# Tuning a nanobody against the small subunit of DNA polymerase V

The target was the autoproteolytic subunit of DNA polymerase V from Enterobacteriaceae, part of an error-prone enzyme that copies past damaged DNA. The binding site centered on the target's strand from L106 to F109, with Y33, V70, F75 and L80 on other strands. Loops carrying S57 to N60 and the acidic E103 and D104 bordered it.

Target sequence: MATFSAFENPAQDFITSRIDLNELLAPNQNSIYYFKAAGECMIEGGISEGDLLVVDSSLNPEHGCIVIAVVEAEFIVRQLHLHPVVQLTPLNVKFKPIIIANEDTLDIFGVVTFIIKSAK

Starting nanobody: QVQLQESGGGLVQAGGSLRLSCAASGSTDNIRIMGWYRQAPGKQREFVAISLDDELDYAGSVKGRFTISRDNAKNTVYLQMNSLEPEDTAVYYCNVKKSVYMYWGQGTQVTVSA

Co-folded model of the target and the binder:
């Protein structure tokens, strides 16, 4: 009975490849930043207090993206809406959007591409 | 709209220094986020340095050798590159993030010879 070959890896049938996290989340030479989420403003979008946000500062922000914005020298995470007016929308009904009357009061630092949650 | 023009590239021997400049023109009031990226032949464009007001950040491969700075009166960002290595050979691009827009320059070539 070829015991080690026959029993070596029933679990490998469920894990068919290794993923290089640097290649997936932060390819070499990309502008990837990691932010720790705080507060409840994005909880209905799957972002909870303490989650790690992977942010690509080289991506053009688009309508509907989750972005890291700079507003009055603070980093905040919101959904960007470009239409009908520019606003930074929380994904939590308890909180109000930030309506941007003057676009010079906001800058988009980068686009959130991944949310990493601790399983523990 | 913001237009960006890089300058200061050239050929330099390993161990040498260059200073890149990027002048922004057009709608340049209140530009807070300016930075530098580079692209070597056959590689993807990579982050080099960024300035958000007084907060500066660098790619690990250039920390301690490169310094970003800016002159807000001229809407110009600089990259001082010291201790250059052949691996720094690339086209260097200026980047500005303003409001919901991102702007790129046309790039300036930096070539570091052994």
């Amino acid at each position: 009975m070829a015991t080690f070959s026959a029993f070596e890896n029933p679990a490998q049938d469920f894990i068919t490849s290794r993923i290089d996290l640097n290649e997936l989340l932060a390819p070499n030479q990309n502008s990837i930043y990691y932010f720790k989420a705080a507060g409840e403003c994005m909880i209905e979008g799957g972002i909870s207090e303490g989650d790690l946000l992977v942010v690509d500062s080289s991506l053009n922000p688009e309508h509907g993206c989750i972005v890291i914005a700079v507003v009055e020298a603070e980093f905040i995470v919101r959904q960007l809406h470009l239409h009908p007016v520019v606003q930074l929308t929380p994904l939590n009904v308890k909180f109000k959007p930030i309506i941007i009357a003057n676009e010079d009061t906001l800058d988009i630092f980068g686009v959130v591409t991944f949310i990493i949650k601790s399983a523990k | 709209q913001v237009q960006l023009q890089e300058s200061g590239g050239g050929l330099v021997q390993a161990g040498g220094s260059l200073r890149l400049s990027c002048a922004a023109s057009g709608s340049t009031d209140n530009i807070r986020i300016m930075g530098w990226y580079r692209q070597a032949p056959g590689k993807q464009r990579e982050f080099v340095a960024i300035s958000l007001d007084d907060e500066l950040d660098y790619a690990g491969s250039v920390k301690g050798r490169f310094t970003i700075s800016r002159d807000n009166a001229k809407n110009t960002v600089y990259l001082q590159m010291n201790s250059l290595e052949p691996e720094d050979t690339a086209v260097y691009y200026c980047n500005v993030k303003k409001s919901v827009y991102m702007y790129w320059g046309q790039g300036t070539q930096v070539t570091v010879s052994a």

Residues are numbered sequentially along each chain, with no antibody numbering scheme. Every structure and binding effect here came from computation, not from measurement. Each mutant was made from the incumbent, the best design up to that point, and compared with it.

## CDR2 and the target's Y33

The swap D57→E in the nanobody's CDR2 was predicted to impair binding. The original aspartate had hydrogen-bonded to the target's Y33 and packed against it, whereas the mutant could not be placed on the target with confidence. Glutamate offers the same charge one carbon farther out, so it may have overshot the tyrosine.

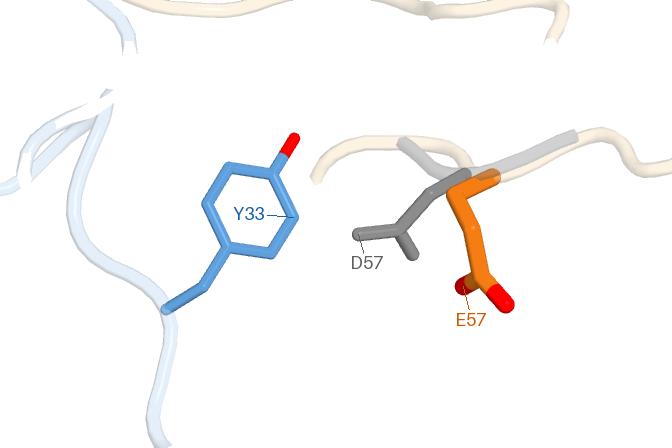
D57→E beside the target's Y33, with the old side chain in gray, the new one in orange and target residues in blue. Dashes in these pictures mark polar contacts in a single prediction; the description keeps to bonds found in a majority of the models.

With D57→N, predicted binding was also weaker, and the docking was again uncertain. Asparagine is about the size of aspartate, but its neutral amide is a poorer hydrogen-bond acceptor than a carboxylate. Taken with the glutamate result, this suggested that both reach and charge mattered opposite the target's Y33.

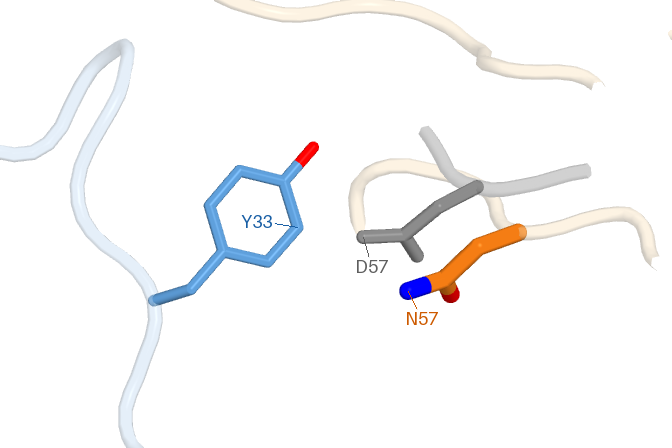
D57→N next to the target's Y33.

## CDR1 beside the target's central strand

I33→V, in CDR1, was predicted to weaken binding sharply. The nanobody's isoleucine had only grazed the target's V70, D107, I108 and F109, yet removing a single methyl group left no dependable model of the complex. Such light contacts did not explain so large a loss. The side chain may have been filling a tight space or supporting the nanobody's own loops.

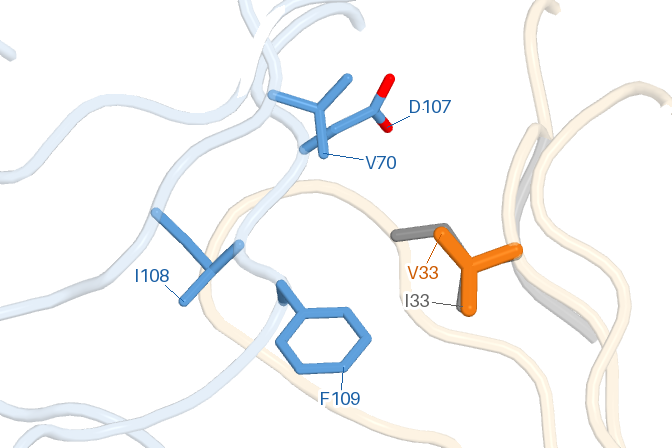
I33→V with the target's V70, D107, I108 and F109.

Predicted binding was far weaker for I33→R as well, and no convincing bound arrangement emerged. Arginine could in principle pair with the target's D107, but most of the isoleucine's neighbors were hydrophobic. A long, charged side chain probably fitted poorly among them.

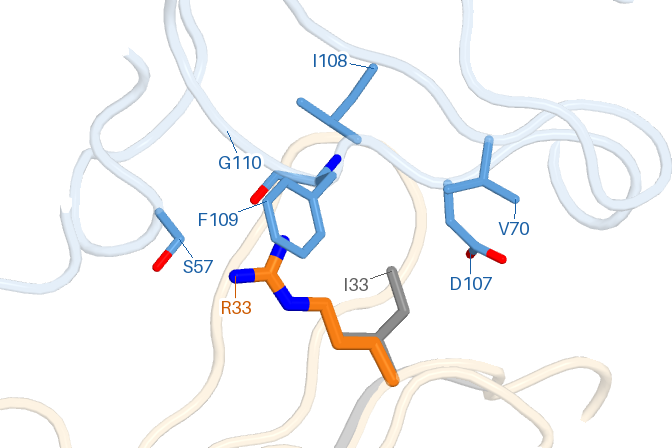
I33→R laid onto the incumbent's pose, near the target's S57, V70 and D107 to G110.

For I33→P, predicted binding was greatly reduced, with the nanobody's position left unresolved. Proline is nonpolar, but it has a different shape, restricts the backbone and lacks an amide hydrogen. Hydrophobicity alone did not appear to be enough at this position.

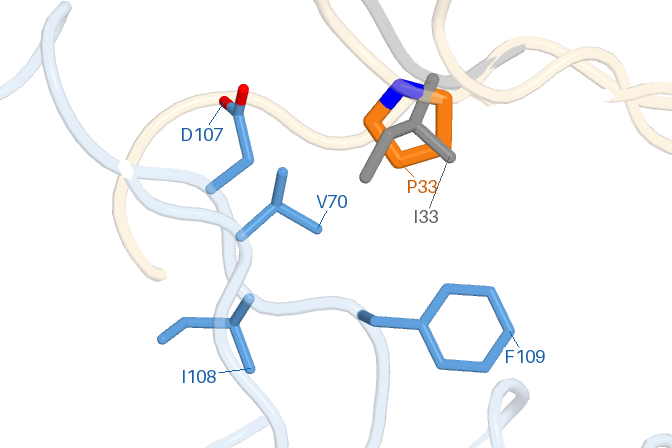
I33→P overlaid on the incumbent's pose, with the target's V70, D107, I108 and F109.

## Nonpolar contacts from CDR3

V100→T, in CDR3, was predicted to impair binding. The nanobody's valine had packed into a hydrophobic patch formed by the target's L80, L82 and I108, while the threonine version gave no reliable complex. Threonine keeps valine's branched shape but trades a methyl for a hydroxyl. That group would likely have had to shed water without finding a good partner.

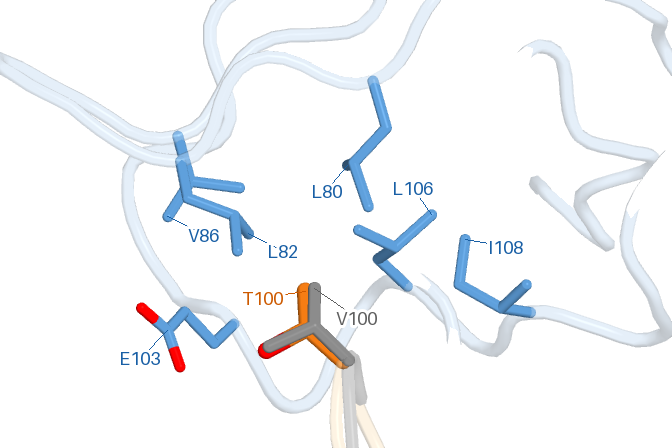
V100→T among the target's L80, L82, V86, E103, L106 and I108.

Two residues along, M102→N gave weaker predicted binding. Methionine had lain against the target's loop at S58, L59 and N60, and where asparagine would sit remained uncertain. Although that loop is partly polar, a short amide may have been unable to cover it as the long, flexible methionine had.

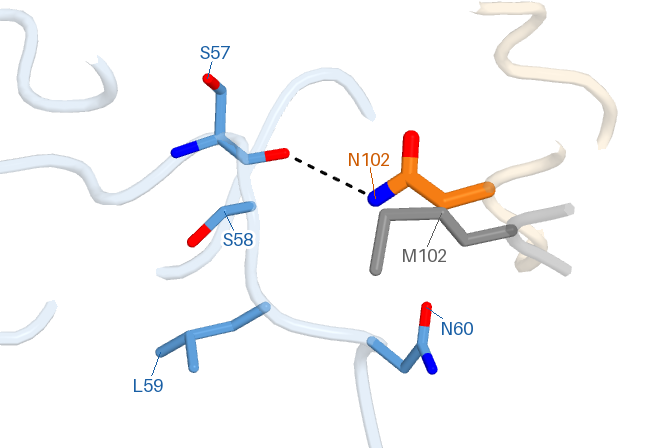
M102→N alongside the target's loop from S57 to N60.

## CDR2 and the target's aromatic rings

The CDR2 swap I50→T was predicted to impair binding severely. Isoleucine had made only glancing contact with the target's Y33 and F109, and the mutant had no trustworthy fit. Those contacts were too sparse to account for the size of the effect. One possibility was that I50 helped form a nonpolar surface beneath the rings, which a smaller, polar residue disrupted.

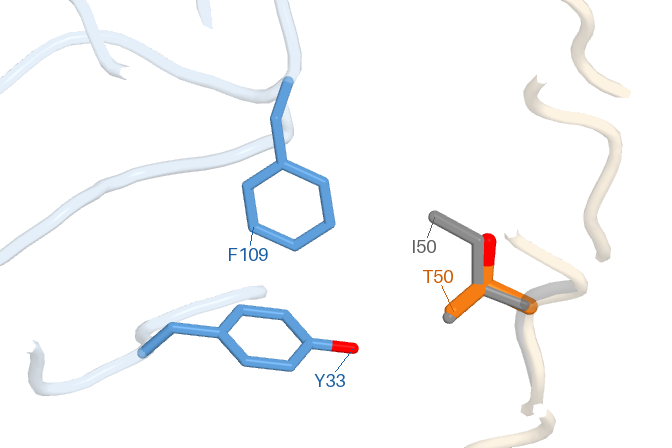
I50→T superimposed on the incumbent's pose, beside the target's Y33 and F109.

D57→V made predicted binding much weaker and left the binding geometry in doubt. Valine's side chain cannot reproduce the aspartate's hydrogen bond to the target's Y33. Glutamate and asparagine, which retain polar ends, had cost less, so this spot seemed to call for a hydrogen-bonding partner more than for nonpolar packing.

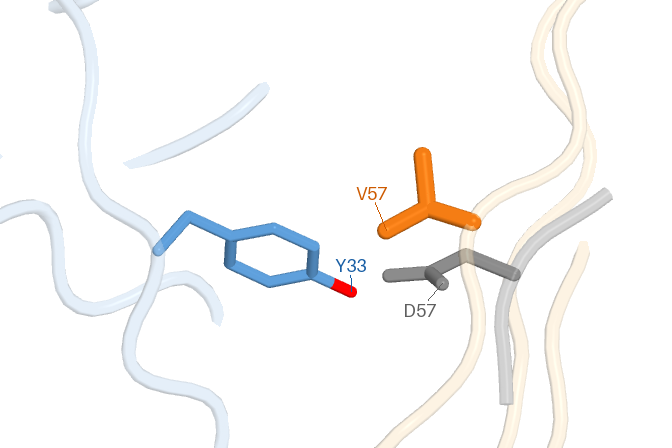
D57→V opposite the target's Y33.

## CDR3 along the target's strand

Predicted binding fell steeply with V100→A, and the model did not settle on a credible complex. Alanine lacks the two methyl groups with which the nanobody's valine had reached the target's L80, L82 and I108. Since it fared worse than threonine, filling this space appeared to matter even more than keeping it strictly nonpolar.

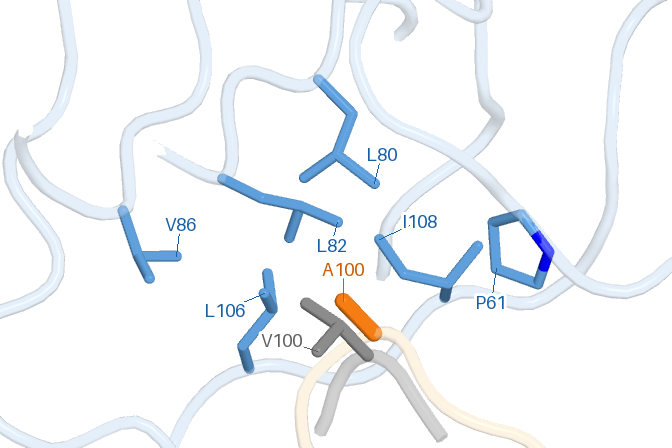
V100→A surrounded by the target's P61, L80, L82, V86, L106 and I108.

K98→P was predicted to weaken binding greatly. The nanobody's lysine had only brushed the target's D104 and D107, and the mutant could not be docked reliably. Proline removed a positive charge near those acids and also constrained the backbone. That may have disturbed the nanobody's adjacent S99, whose backbone had hydrogen-bonded to the target's D107 and I108.

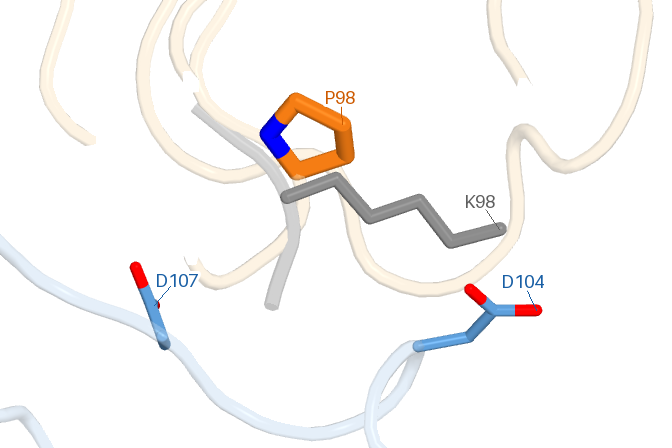
K98→P near the target's D104 and D107.

With V100→L, predicted binding was reduced, and the bound structure was again uncertain. Leucine is chemically suited to the target's L80, L82 and I108, but it is longer than valine and branches farther from the backbone. With smaller, larger and more polar replacements all losing ground, the patch seemed to favor valine's particular shape.

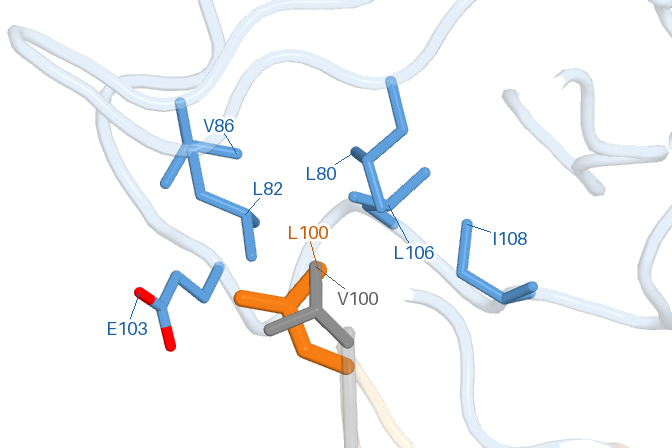
V100→L facing the target's L80, L82, V86, E103, L106 and I108.

## Around the target's acidic residues

R32→M, in CDR1, was predicted to impair binding. The nanobody's arginine had lightly touched the target's V70, E72, A73 and D107, while methionine yielded no well-supported placement. The swap kept a long side chain but removed its charge, so it may have given up an attraction to the two nearby acids.

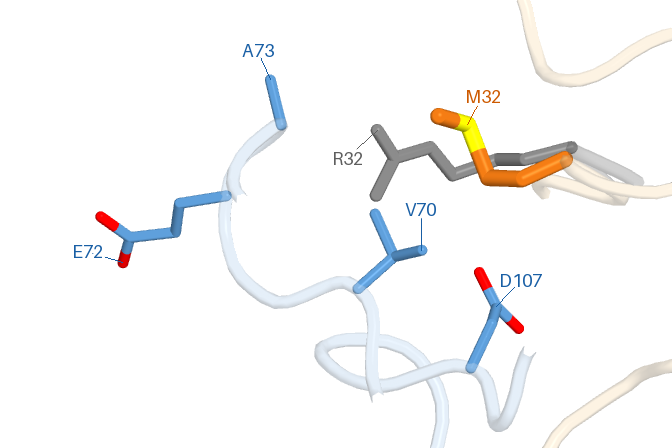
R32→M laid onto the incumbent's pose, with the target's V70, E72, A73 and D107.

K98→R, in CDR3, was predicted to improve binding, and this mutant became the incumbent. Lysine had skimmed the target's D104 and D107, and arginine skimmed only D107, so the side chain's own contacts did not explain the gain.

The other changes lay elsewhere. The nanobody's Y37 and K97 gained hydrogen bonds to the target's backbone at S57 and F109, respectively. Its V100 exchanged packing on the target's L82 for V86, and its S99 stopped packing on the target's E103. Arginine, which preserves the positive charge, may have let the nanobody sit a little differently.

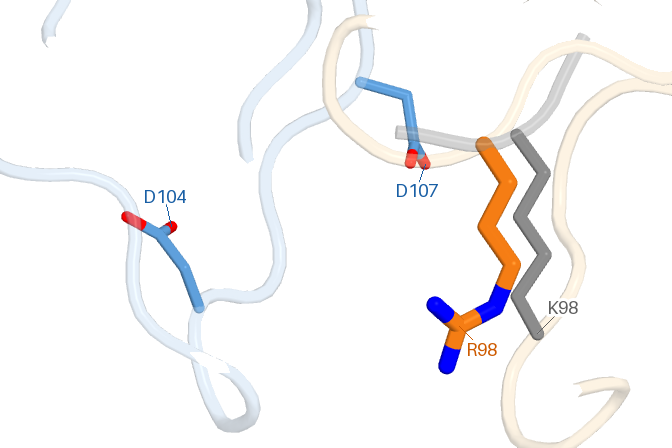
K98→R beside the target's D104 and D107.

Adding S99→L made predicted binding stronger, and the double mutant took over as the incumbent. Serine had held the target's D107 and I108 through hydrogen bonds from its own backbone. Leucine kept those bonds and added side-chain packing against the target's I100 and D104.

Next door, the nanobody's R98 now formed a salt bridge with the target's D107 and a hydrogen bond to the backbone of D104. The likely lesson was that a position anchored by its backbone left the side chain free to cover nearby nonpolar surface. Doing so may also have steadied the arginine against its partners.

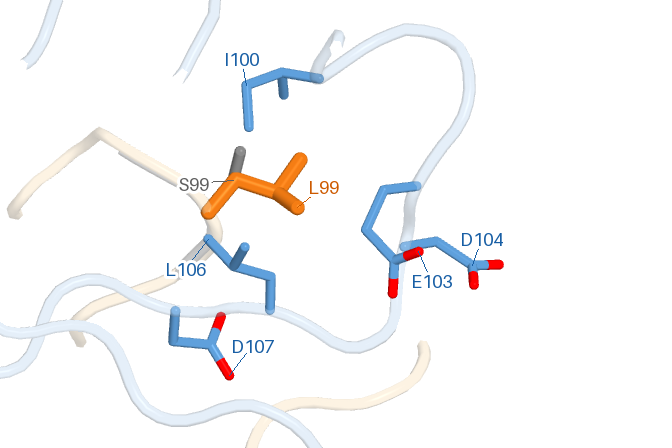
S99→L with the target's I100, E103, D104, L106 and D107.

## CDR1 and CDR3 at the central strand

I33→W was predicted to impair binding heavily. The nanobody's isoleucine still made only faint contact with the target's V70, D107, I108 and F109, but tryptophan produced no believable complex. Its large, rigid rings probably had too little room. Valine, arginine and proline had all been very costly too, which pointed to a need for isoleucine's specific size and shape.

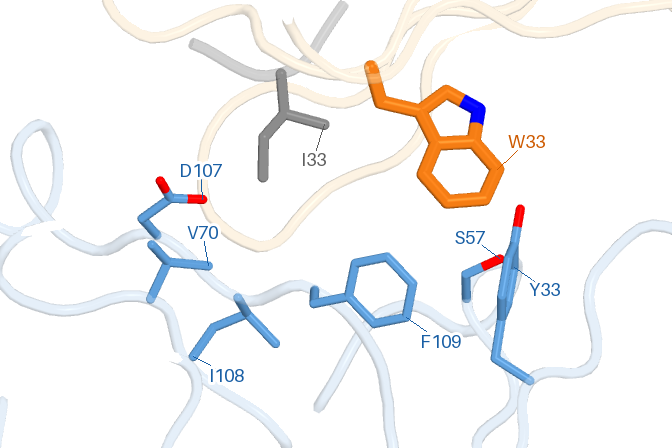
I33→W among the target's Y33, S57, V70, D107, I108 and F109.

For L99→Y, predicted binding was far weaker. Leucine had packed on the target's I100 and D104, whereas tyrosine packed on V86, I100, E103 and L106. It kept the backbone hydrogen bonds to the target's D107 and I108 and added another to L106.

Elsewhere, the nanobody's R32 gave up a backbone hydrogen bond and packing at the target's E72, and formed a salt bridge with D107. Its Y37 lost packing on the target's S58 but gained a hydrogen bond to S57, and its N30 came to rest on the target's D104. These contacts did not readily explain the drop, although the bulky ring may have nudged the nanobody into a less favorable seat. Broader contact was no guarantee of a better prediction.

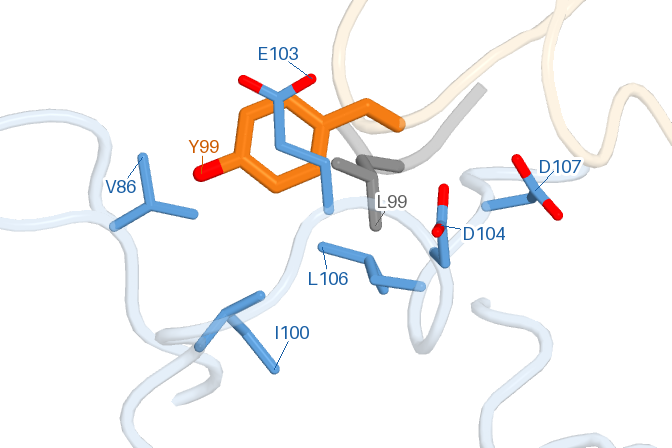
L99→Y near the target's V86, I100, E103, D104, L106 and D107.

## The resulting interface

The best design overall carried K98→R/S99→L. Its predicted binding was far stronger than that of the starting nanobody, though confidence in the modelled interface was only moderate.

Final nanobody: QVQLQESGGGLVQAGGSLRLSCAASGSTDNIRIMGWYRQAPGKQREFVAISLDDELDYAGSVKGRFTISRDNAKNTVYLQMNSLEPEDTAVYYCNVKRLVYMYWGQGTQVTVSA

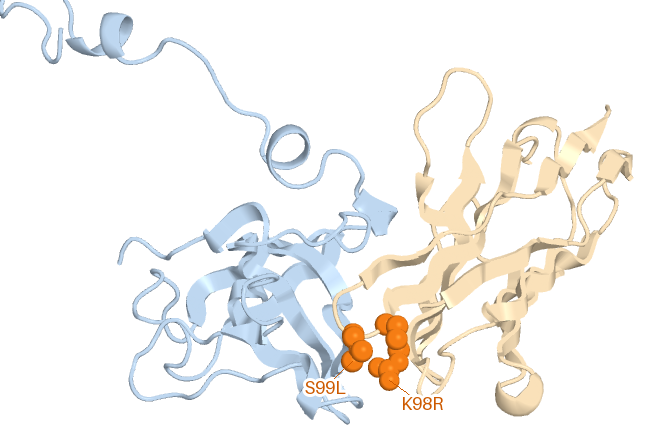
The final complex, with the target in pale blue, the nanobody in pale orange and the side chains that differ from the start as orange spheres.

## What this target asked of a binder

The predictions favored a CDR3 that hydrogen-bonded to the backbone of the target's central strand, with side chains matched to the surfaces around it. That meant arginine at nanobody position 98 for the target's D107, and leucine at 99 for its I100. It also meant a compact valine at 100 for the target's L80, V86, I100 and I108, and methionine at 102 along its S58 and N60.

Outside CDR3, they favored keeping the nanobody's D57 as a short, charged partner for the target's Y33, and its R32 near the target's E72. The nanobody's I33 and I50 were also worth preserving, however little they seemed to touch. Its Y37, F47, L52 and K97 made contacts too, but were never swapped, so their preferences remained open.

The predictions argued against polar replacements at nanobody positions 50, 100 and 102, proline at 33 or 98, and aromatic rings at 33 or 99. They also discouraged removing the charge at 32 or 57, and even small changes in length at 33, 57 and 100.